Designing an antibody against a bacterial FeoA-like domain

The site on this ferrous iron transporter FeoA-like domain-containing protein posed a problem of mixed chemistry. Acidic and basic side chains lay among small hydrophobic patches, much of the surface was loop, and a binder had to satisfy the polar groups it covered while finding enough to pack against. All structures and binding outcomes here were computed, and none was measured.

Target sequence: MSHVHARPLSDLQPGEEAIVAQVLATGRIRHRLLEMGFIRGARLKVEKLAPMGDPMELVIKGYHLSLRREEGQCILVEGGGQ

Starting antibody Fv, numbered sequentially along each chain: VH: QVQLQQSGPELVRPGASVKMSCKASGYTSTFGYIHWVKQRPGQALEWIGMIIRLVDYATLNQKFRGKATLNVDKSSNTAYMQLSSLTSEDSAVYYCARSYRGFLYWGQGTTLTVSS VL: DIQMTQSPASLSASVGETVTITCRASENVNKHLTWYQQKQGKSPQLLVYNANNLAEGVPSRFSGSGSGTQFSLKINSLQPEDFGGYFCQHRRYYPVTFGGGTKLEVK

Co-folded model of the target and the binder:
Amino acid sequence: MSHVHARPLSDLQPGEEAIVAQVLATGRIRHRLLEMGFIRGARLKVEKLAPMGDPMELVIKGYHLSLRREEGQCILVEGGGQ
Amino acid sequence: QVQLQQSGPELVRPGASVKMSCKASGYTSTFGYIHWVKQRPGQALEWIGMIIRLVDYATLNQKFRGKATLNVDKSSNTAYMQLSSLTSEDSAVYYCARSYRGFLYWGQGTTLTVSS
Amino acid sequence: DIQMTQSPASLSASVGETVTITCRASENVNKHLTWYQQKQGKSPQLLVYNANNLAEGVPSRFSGSGSGTQFSLKINSLQPEDFGGYFCQHRRYYPVTFGGGTKLEVK
Repeated sequence: MSHVHARPLSDLQPGEEAIVAQVLATGRIRHRLLEMGFIRGARLKVEKLAPMGDPMELVIKGYHLSLRREEGQCILVEGGGQ
Repeated sequence: QVQLQQSGPELVRPGASVKMSCKASGYTSTFGYIHWVKQRPGQALEWIGMIIRLVDYATLNQKFRGKATLNVDKSSNTAYMQLSSLTSEDSAVYYCARSYRGFLYWGQGTTLTVSS
Repeated sequence: DIQMTQSPASLSASVGETVTITCRASENVNKHLTWYQQKQGKSPQLLVYNANNLAEGVPSRFSGSGSGTQFSLKINSLQPEDFGGYFCQHRRYYPVTFGGGTKLEVK
């Protein structure tokens, strides 16, 4: 029986909502992601993908930001929408 | 374009272990993450798990915990899967795949035969 | 885990016919449904992602539809190269799971 539904943020599609479960990156990248609001429990919504799928545009903690696909691979999320 | 080259076929005895590889070429500065899939004739494909190269993070289908171990060698851009305590139920074609809007890039498959 | 039930398991059709393959999920997967084609002895190839988007290079005679728990792949005006295996996959949650497949054979 599966215990974990978490998957990389880069897997989400426009319109999906999720909750940050874990930031896998270390060092400077981790600090940057945490400063942008990617902390455990933060709610986010993916709004758009650029035509090539990179970057992703999303809303987190009430503000909009663009996130590189590579950065999104470093963020696990769970609780995708219904 | 991205290509995934898998290691060759394996013939092994029950109880042994095997390690197979999936090397990406034609890549950018990042490899992305690699999924592993098992295919047996007459059965649905089974997702084994995935590994994220950039942060060396792996997660497995609970069905394969204790059976499969996923690793990556960042320097060679190669993902590995080890299968342990082999039985005839492990005989299958194993694929690696890279996800991008679905499993877009697939390796050619590694055939594993476990014979007594 | 989400179970994917695919039907029919096999299907015989002639070139020029239109066929439909269905996939049912045991719980809501929104539009996180993918379709693949697999020729015998070959790796799978992506046909449709997010239920209804054609992958690059896939002919327009293929179309996907559905959301939630019921999905369809339709192939209009079958061509000789369309015979082979087809299967669906949900990608809503890990573990991702696959339908049992459909073998499309020439009549």

Antibody residues are labelled heavy or light, and the others belong to the target. At the start, heavy Y33, light R91 and light Y94 converged on D11, while heavy CDR-H2 lay against P8, L24, C74 and L76. Each round modified the incumbent, the best design so far, and was compared with it.

Round 1. Heavy G32→L with light P95→L gave a far poorer predicted binder. The glycine in CDR-H1 had only grazed Q73, and the proline in CDR-L3 had grazed S2. The variant could not be placed reliably, so there were no new contacts to read. Both residues can govern loop shape, but neither substitution could be blamed separately, and the starting design stayed.

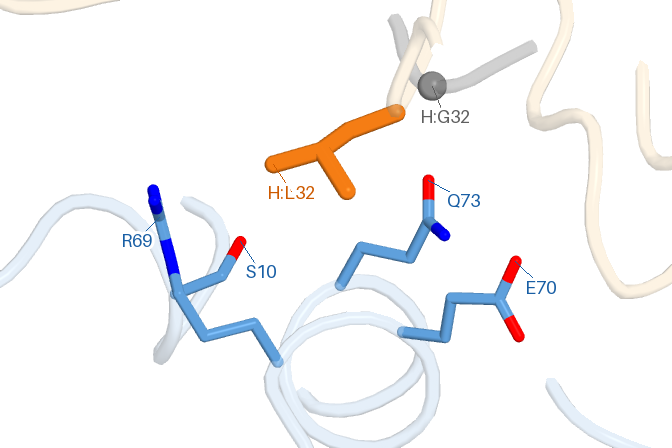
Heavy G32→L is shown near S10, R69, E70 and Q73, with the old side chain gray, the new one orange and target residues blue. Throughout, dashed lines are the polar contacts of just the one model drawn; a bond that most other predictions lack is treated as absent in the text.

Round 2. With heavy S99→F, predicted affinity increased. The CDR-H3 serine had scarcely reached D11, whereas phenylalanine packed against it, probably filling spare room. Heavy I52 also picked up P8, and light R91 gained a backbone hydrogen bond with R7, though it now lay near that residue's like charge. This design became the incumbent.

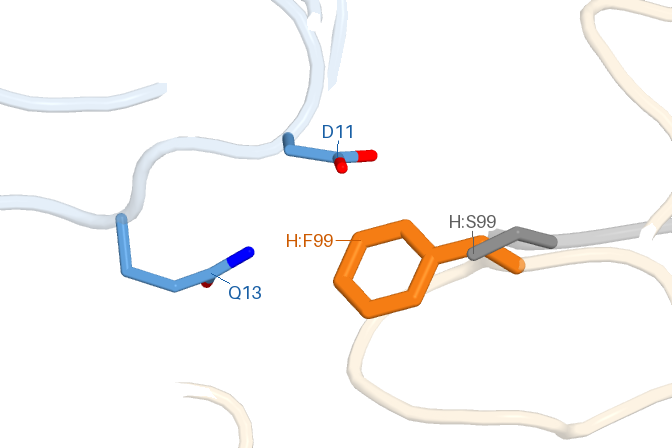
Heavy S99→F is shown with D11 and Q13.

Round 3. Light Y94→M was predicted to bind far worse and was discarded. The CDR-L3 tyrosine had packed on R7 and hydrogen-bonded to D11. No dependable pose emerged for the variant, but methionine offers neither a rigid ring nor a hydroxyl, and either absence could have mattered.

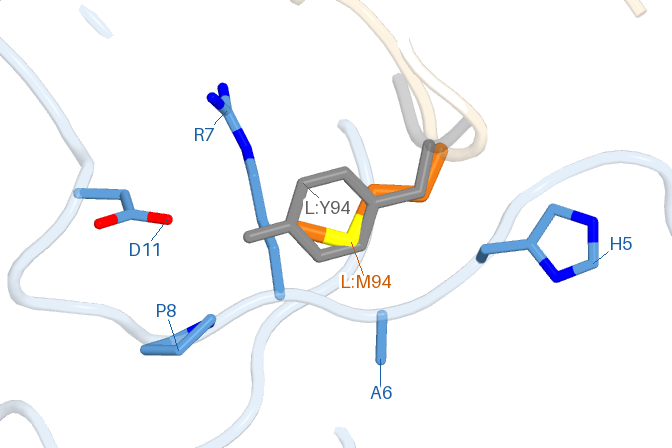
Light Y94→M is shown with H5, A6, R7, P8 and D11.

Round 4. Heavy I52→G and heavy Y57→M together brought a large predicted loss. In CDR-H2, the isoleucine had rested on P8 and the tyrosine on L24 and L76. Removing one side chain and making the other more flexible plausibly weakened this hydrophobic packing, although the new pose was too uncertain to show it. Neither was kept.

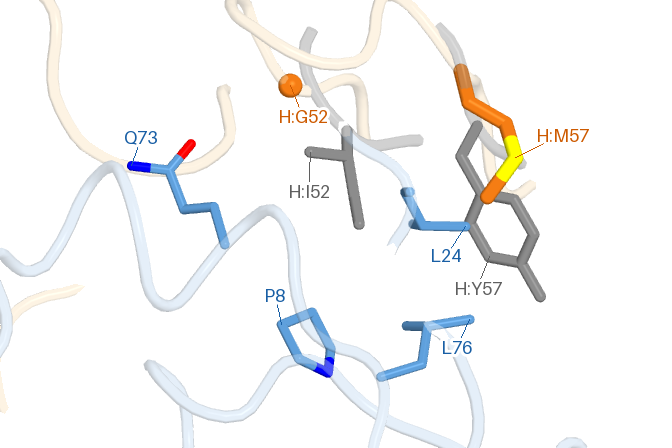
Heavy Y57→M and heavy I52→G are shown with P8, L24, Q73 and L76.

Round 5. Light H32→N with light Y93→R made a better predicted binder. The CDR-L1 asparagine preserved the histidine's hydrogen bond to E16 without its packing, so a small donor seemed sufficient. In CDR-L3, arginine only brushed H5 and R7 where tyrosine had packed on H5, and light R92 came near the like charge of R7. These contacts did not explain the gain, but both substitutions entered the incumbent.

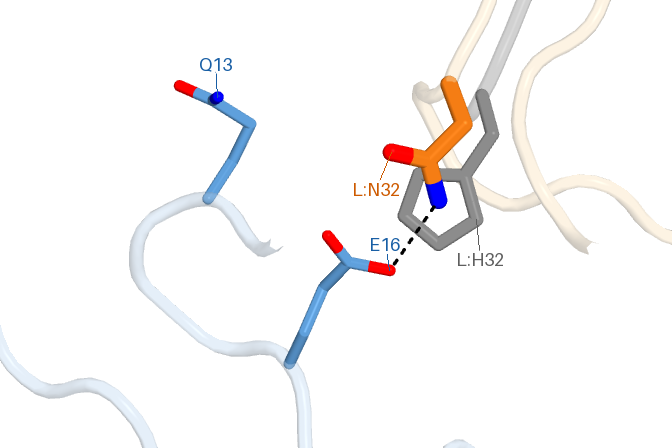
Light H32→N is shown with Q13 and E16.

Round 6. Predicted affinity fell sharply with heavy G32→P and light Y94→P. The heavy proline made no lasting contact where glycine had grazed Q73. The light proline packed along H5, A6 and R7 but gave up the tyrosine's contact with P8, its hydrogen bond to D11 and its backbone hydrogen bond with H5. Heavy Y33 also lost a bond to S10, and a few contacts gained elsewhere evidently did not compensate. Proline restricts the backbone and lacks an amide hydrogen, which could have hurt either loop. The pair was dropped.

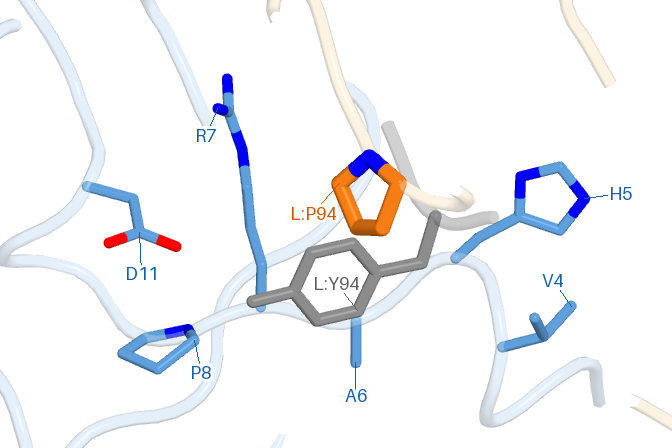
Light Y94→P is shown with H5, A6, R7, P8 and D11.

Round 7. Light R92→K left predicted binding about the same, and the incumbent stood. Lysine kept the backbone hydrogen bond with R7, suggesting that it did not require an arginine. The close approach of like charges disappeared and heavy F31 gained packing on E70, without evident benefit.

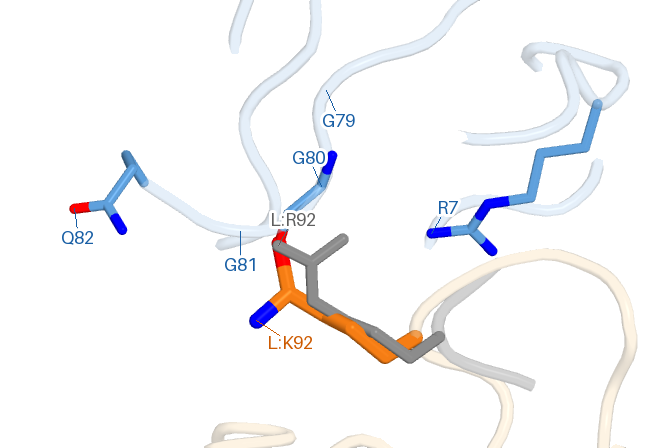
Light R92→K is shown with R7 and the target's tail from G79 to Q82.

Round 8. Heavy F31→S with light R93→G was predicted to bind worse and was set aside. The phenylalanine had packed on S10 and R69, while serine held no contact. Glycine, like the arginine before it, only skimmed the target's N-terminal stretch, but neighbouring light R92 lost its backbone bond with R7. Either the missing ring or a looser CDR-L3 could have been responsible.

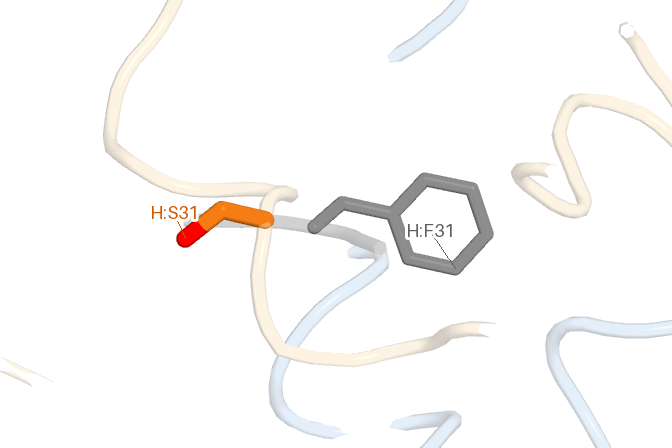
Heavy F31→S is shown with the old binder laid onto the new pose and no target residue close enough to draw.

Round 9. Combining heavy V55→N and light N32→R produced a much poorer predicted binder, which was not retained. The valine had packed on L24, and the asparagine had hydrogen-bonded to E16. With no credible pose, the cause remained conjectural: a polar amide suits a leucine surface poorly, and arginine, though complementary to E16 in charge, may have been too long.

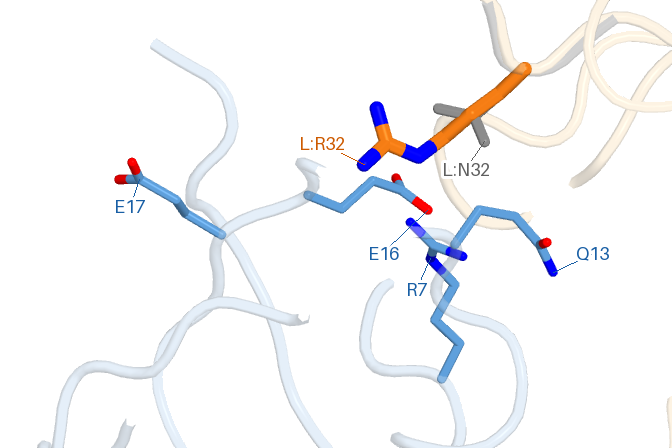
Light N32→R is shown near R7, Q13, E16 and E17, with the variant laid onto the earlier design's pose.

Round 10. Heavy R101→T with light R93→L was essentially neutral for predicted affinity. Threonine lost the CDR-H3 arginine's glancing contact with P51, M52 and G53, while leucine brushed H5 and R7 as its predecessor had. Light R91 gained a salt bridge to D11, and heavy F31 and heavy V55 added packing. Neither replaced arginine seemed essential, but the incumbent was unchanged.

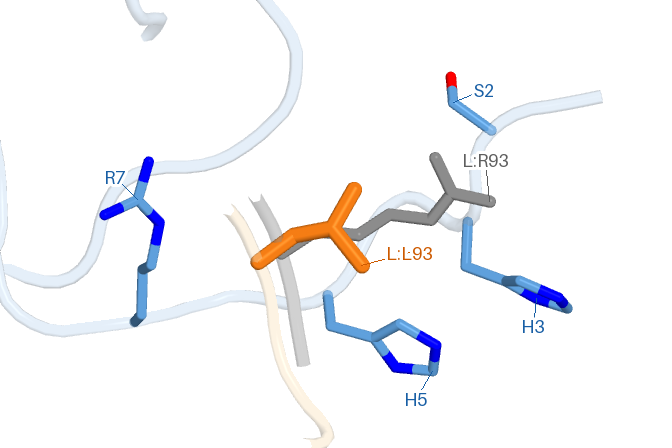
Light R93→L is shown with S2, H3, H5 and R7.

Round 11. Heavy T30→I and light Y94→F gave a predicted loss and were rejected. Isoleucine lost the threonine's backbone hydrogen bond with Q73. Phenylalanine kept the tyrosine's packing on R7 and P8 and its backbone bond with H5, but had no hydroxyl for D11. This hinted that the hydroxyl was useful, although two bonds had vanished at once.

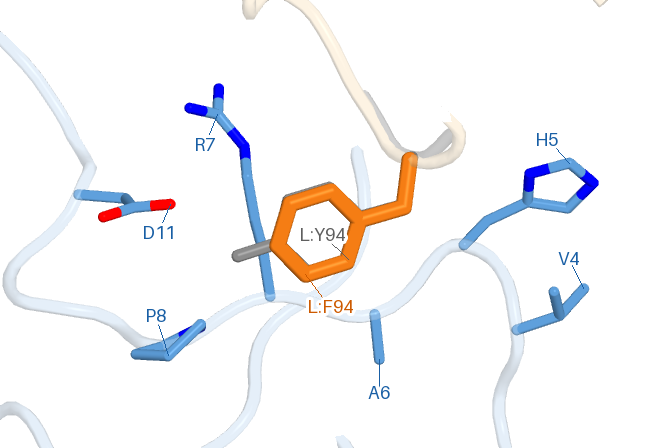
Light Y94→F is shown with H5, R7, P8 and D11.

Round 12. With heavy Y33→K and heavy R101→L, predicted affinity decreased. The CDR-H1 tyrosine had packed on P8 and Q73 and hydrogen-bonded to S10 and D11. Lysine traded all of that for a salt bridge to D11, and heavy L54 slipped off Q73. The leucine, like the arginine it replaced, stayed peripheral, so the lost tyrosine was the likelier cause. The incumbent remained.

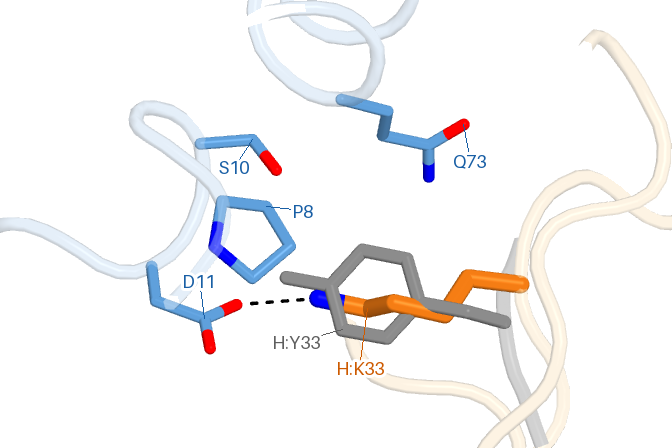
Heavy Y33→K is shown with P8, S10, D11 and Q73.

Round 13. Light Y94→M, now tried on the newer incumbent, was a poorer predicted binder and was again discarded. This time the pose could be read. Methionine kept backbone hydrogen bonding with H5 and packed on H5 and R7, but lost P8 and the bond to D11. As the only substitution, it supported the idea that tyrosine's value lay in spanning those two residues.

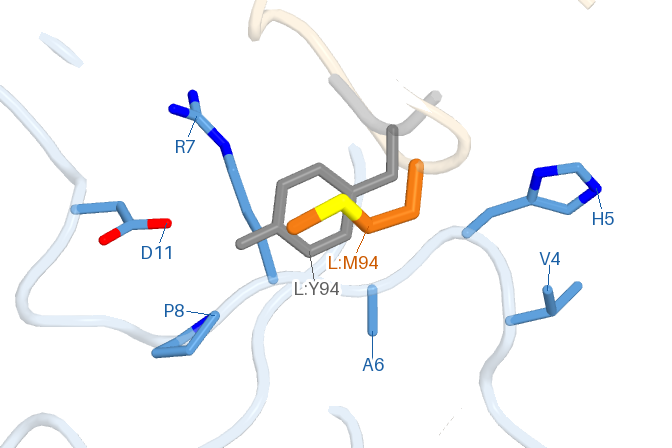
Light Y94→M is shown with V4, H5, R7, P8 and D11.

Round 14. Heavy Y33→R with heavy R101→N was predicted to bind worse, and neither was carried forward. Arginine retained P8 and the bond to S10, hydrogen-bonded to Q73 and formed a salt bridge with D11, while the asparagine merely grazed Q13. However, packing on Q73 was lost from both heavy position 33 and heavy L54, as in round 12. Perhaps the polar contacts could not repay that loss and the cost of desolvating a charge.

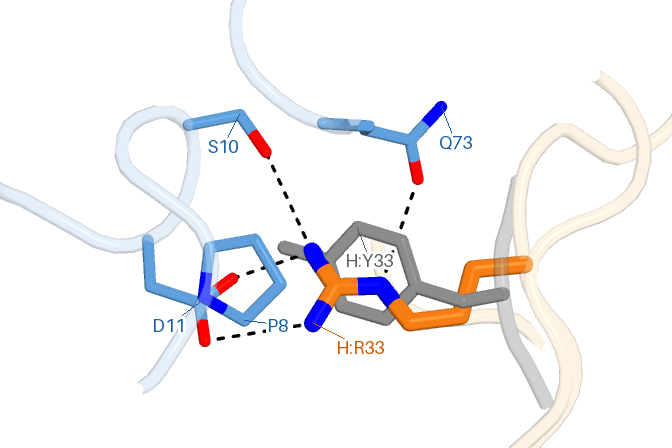
Heavy Y33→R is shown with P8, S10, D11 and Q73.

Round 15. Heavy F31→W with light R91→M made no appreciable difference to predicted affinity, so the incumbent stayed. Tryptophan packed on R69 and E70 instead of S10 and R69. Methionine gave up the arginine's hydrogen bond to the D11 backbone, removed a positive charge near R7 and made a backbone bond with R7. These effects may have balanced.

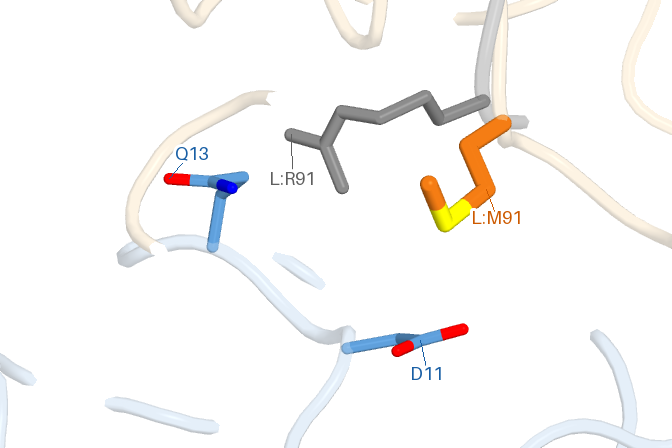
Light R91→M is shown with D11 and Q13.

Round 16. Heavy G32→L with light R91→S brought a predicted gain, and both were kept. Serine, like methionine, exchanged the bond to D11 for a backbone bond with R7 and removed the like charge. Leucine made no persistent contact, so any contribution was probably through loop shape. Heavy F31 gained E70, heavy V55 gained C74 and light Y94 bonded backbone to backbone with H5, while heavy Y33 lost its bond to S10. Neither substitution was isolated, but this leucine, also present in round 1, was clearly tolerable in this setting.

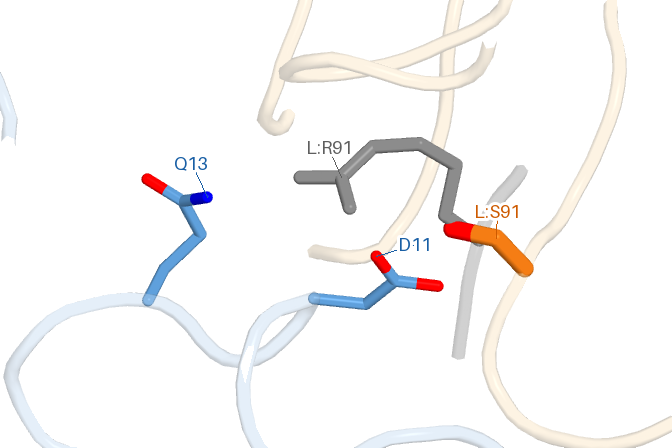
Light R91→S is shown with D11 and Q13.

The best design came from round 16 and carried heavy G32→L and S99→F with light H32→N, R91→S and Y93→R. It was a far better predicted binder than the start, with a modelled interface of moderate confidence.

Final sequence: VH: QVQLQQSGPELVRPGASVKMSCKASGYTSTFLYIHWVKQRPGQALEWIGMIIRLVDYATLNQKFRGKATLNVDKSSNTAYMQLSSLTSEDSAVYYCARFYRGFLYWGQGTTLTVSS VL: DIQMTQSPASLSASVGETVTITCRASENVNKNLTWYQQKQGKSPQLLVYNANNLAEGVPSRFSGSGSGTQFSLKINSLQPEDFGGYFCQHSRRYPVTFGGGTKLEVK

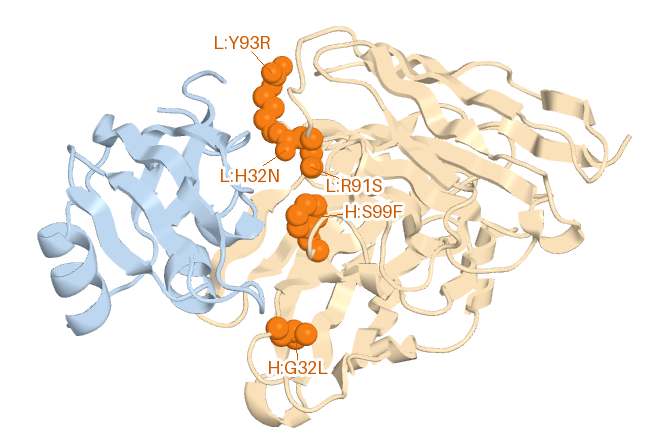
The final complex is shown with the target pale blue, the binder pale orange and the side chains that differ from the start as orange spheres.

Overall, the predictions favored aromatic residues around P8 and D11: tyrosine at heavy 33, phenylalanine at heavy 99, which gave the only isolated gain, and tyrosine at light 94. The last outperformed every replacement tried, although in the final model it lay along H5 to P8 without its bond to D11. Designs that fared well also kept hydrophobic side chains at heavy 52, 54, 55 and 57 against Q73, C74, L24 and L76, an aromatic at heavy 31 near E70, a compact donor at light 32 for E16, and backbone bonds from CDR-L3 to H5 and R7. Arginine appeared dispensable at light 91 to 93 and heavy 101. With the caveat that most substitutions came in pairs, the predictions argued against trading heavy Y33 for a salt bridge, shrinking the CDR-H2 hydrophobes or making them polar, and putting proline or glycine into the contacting loops.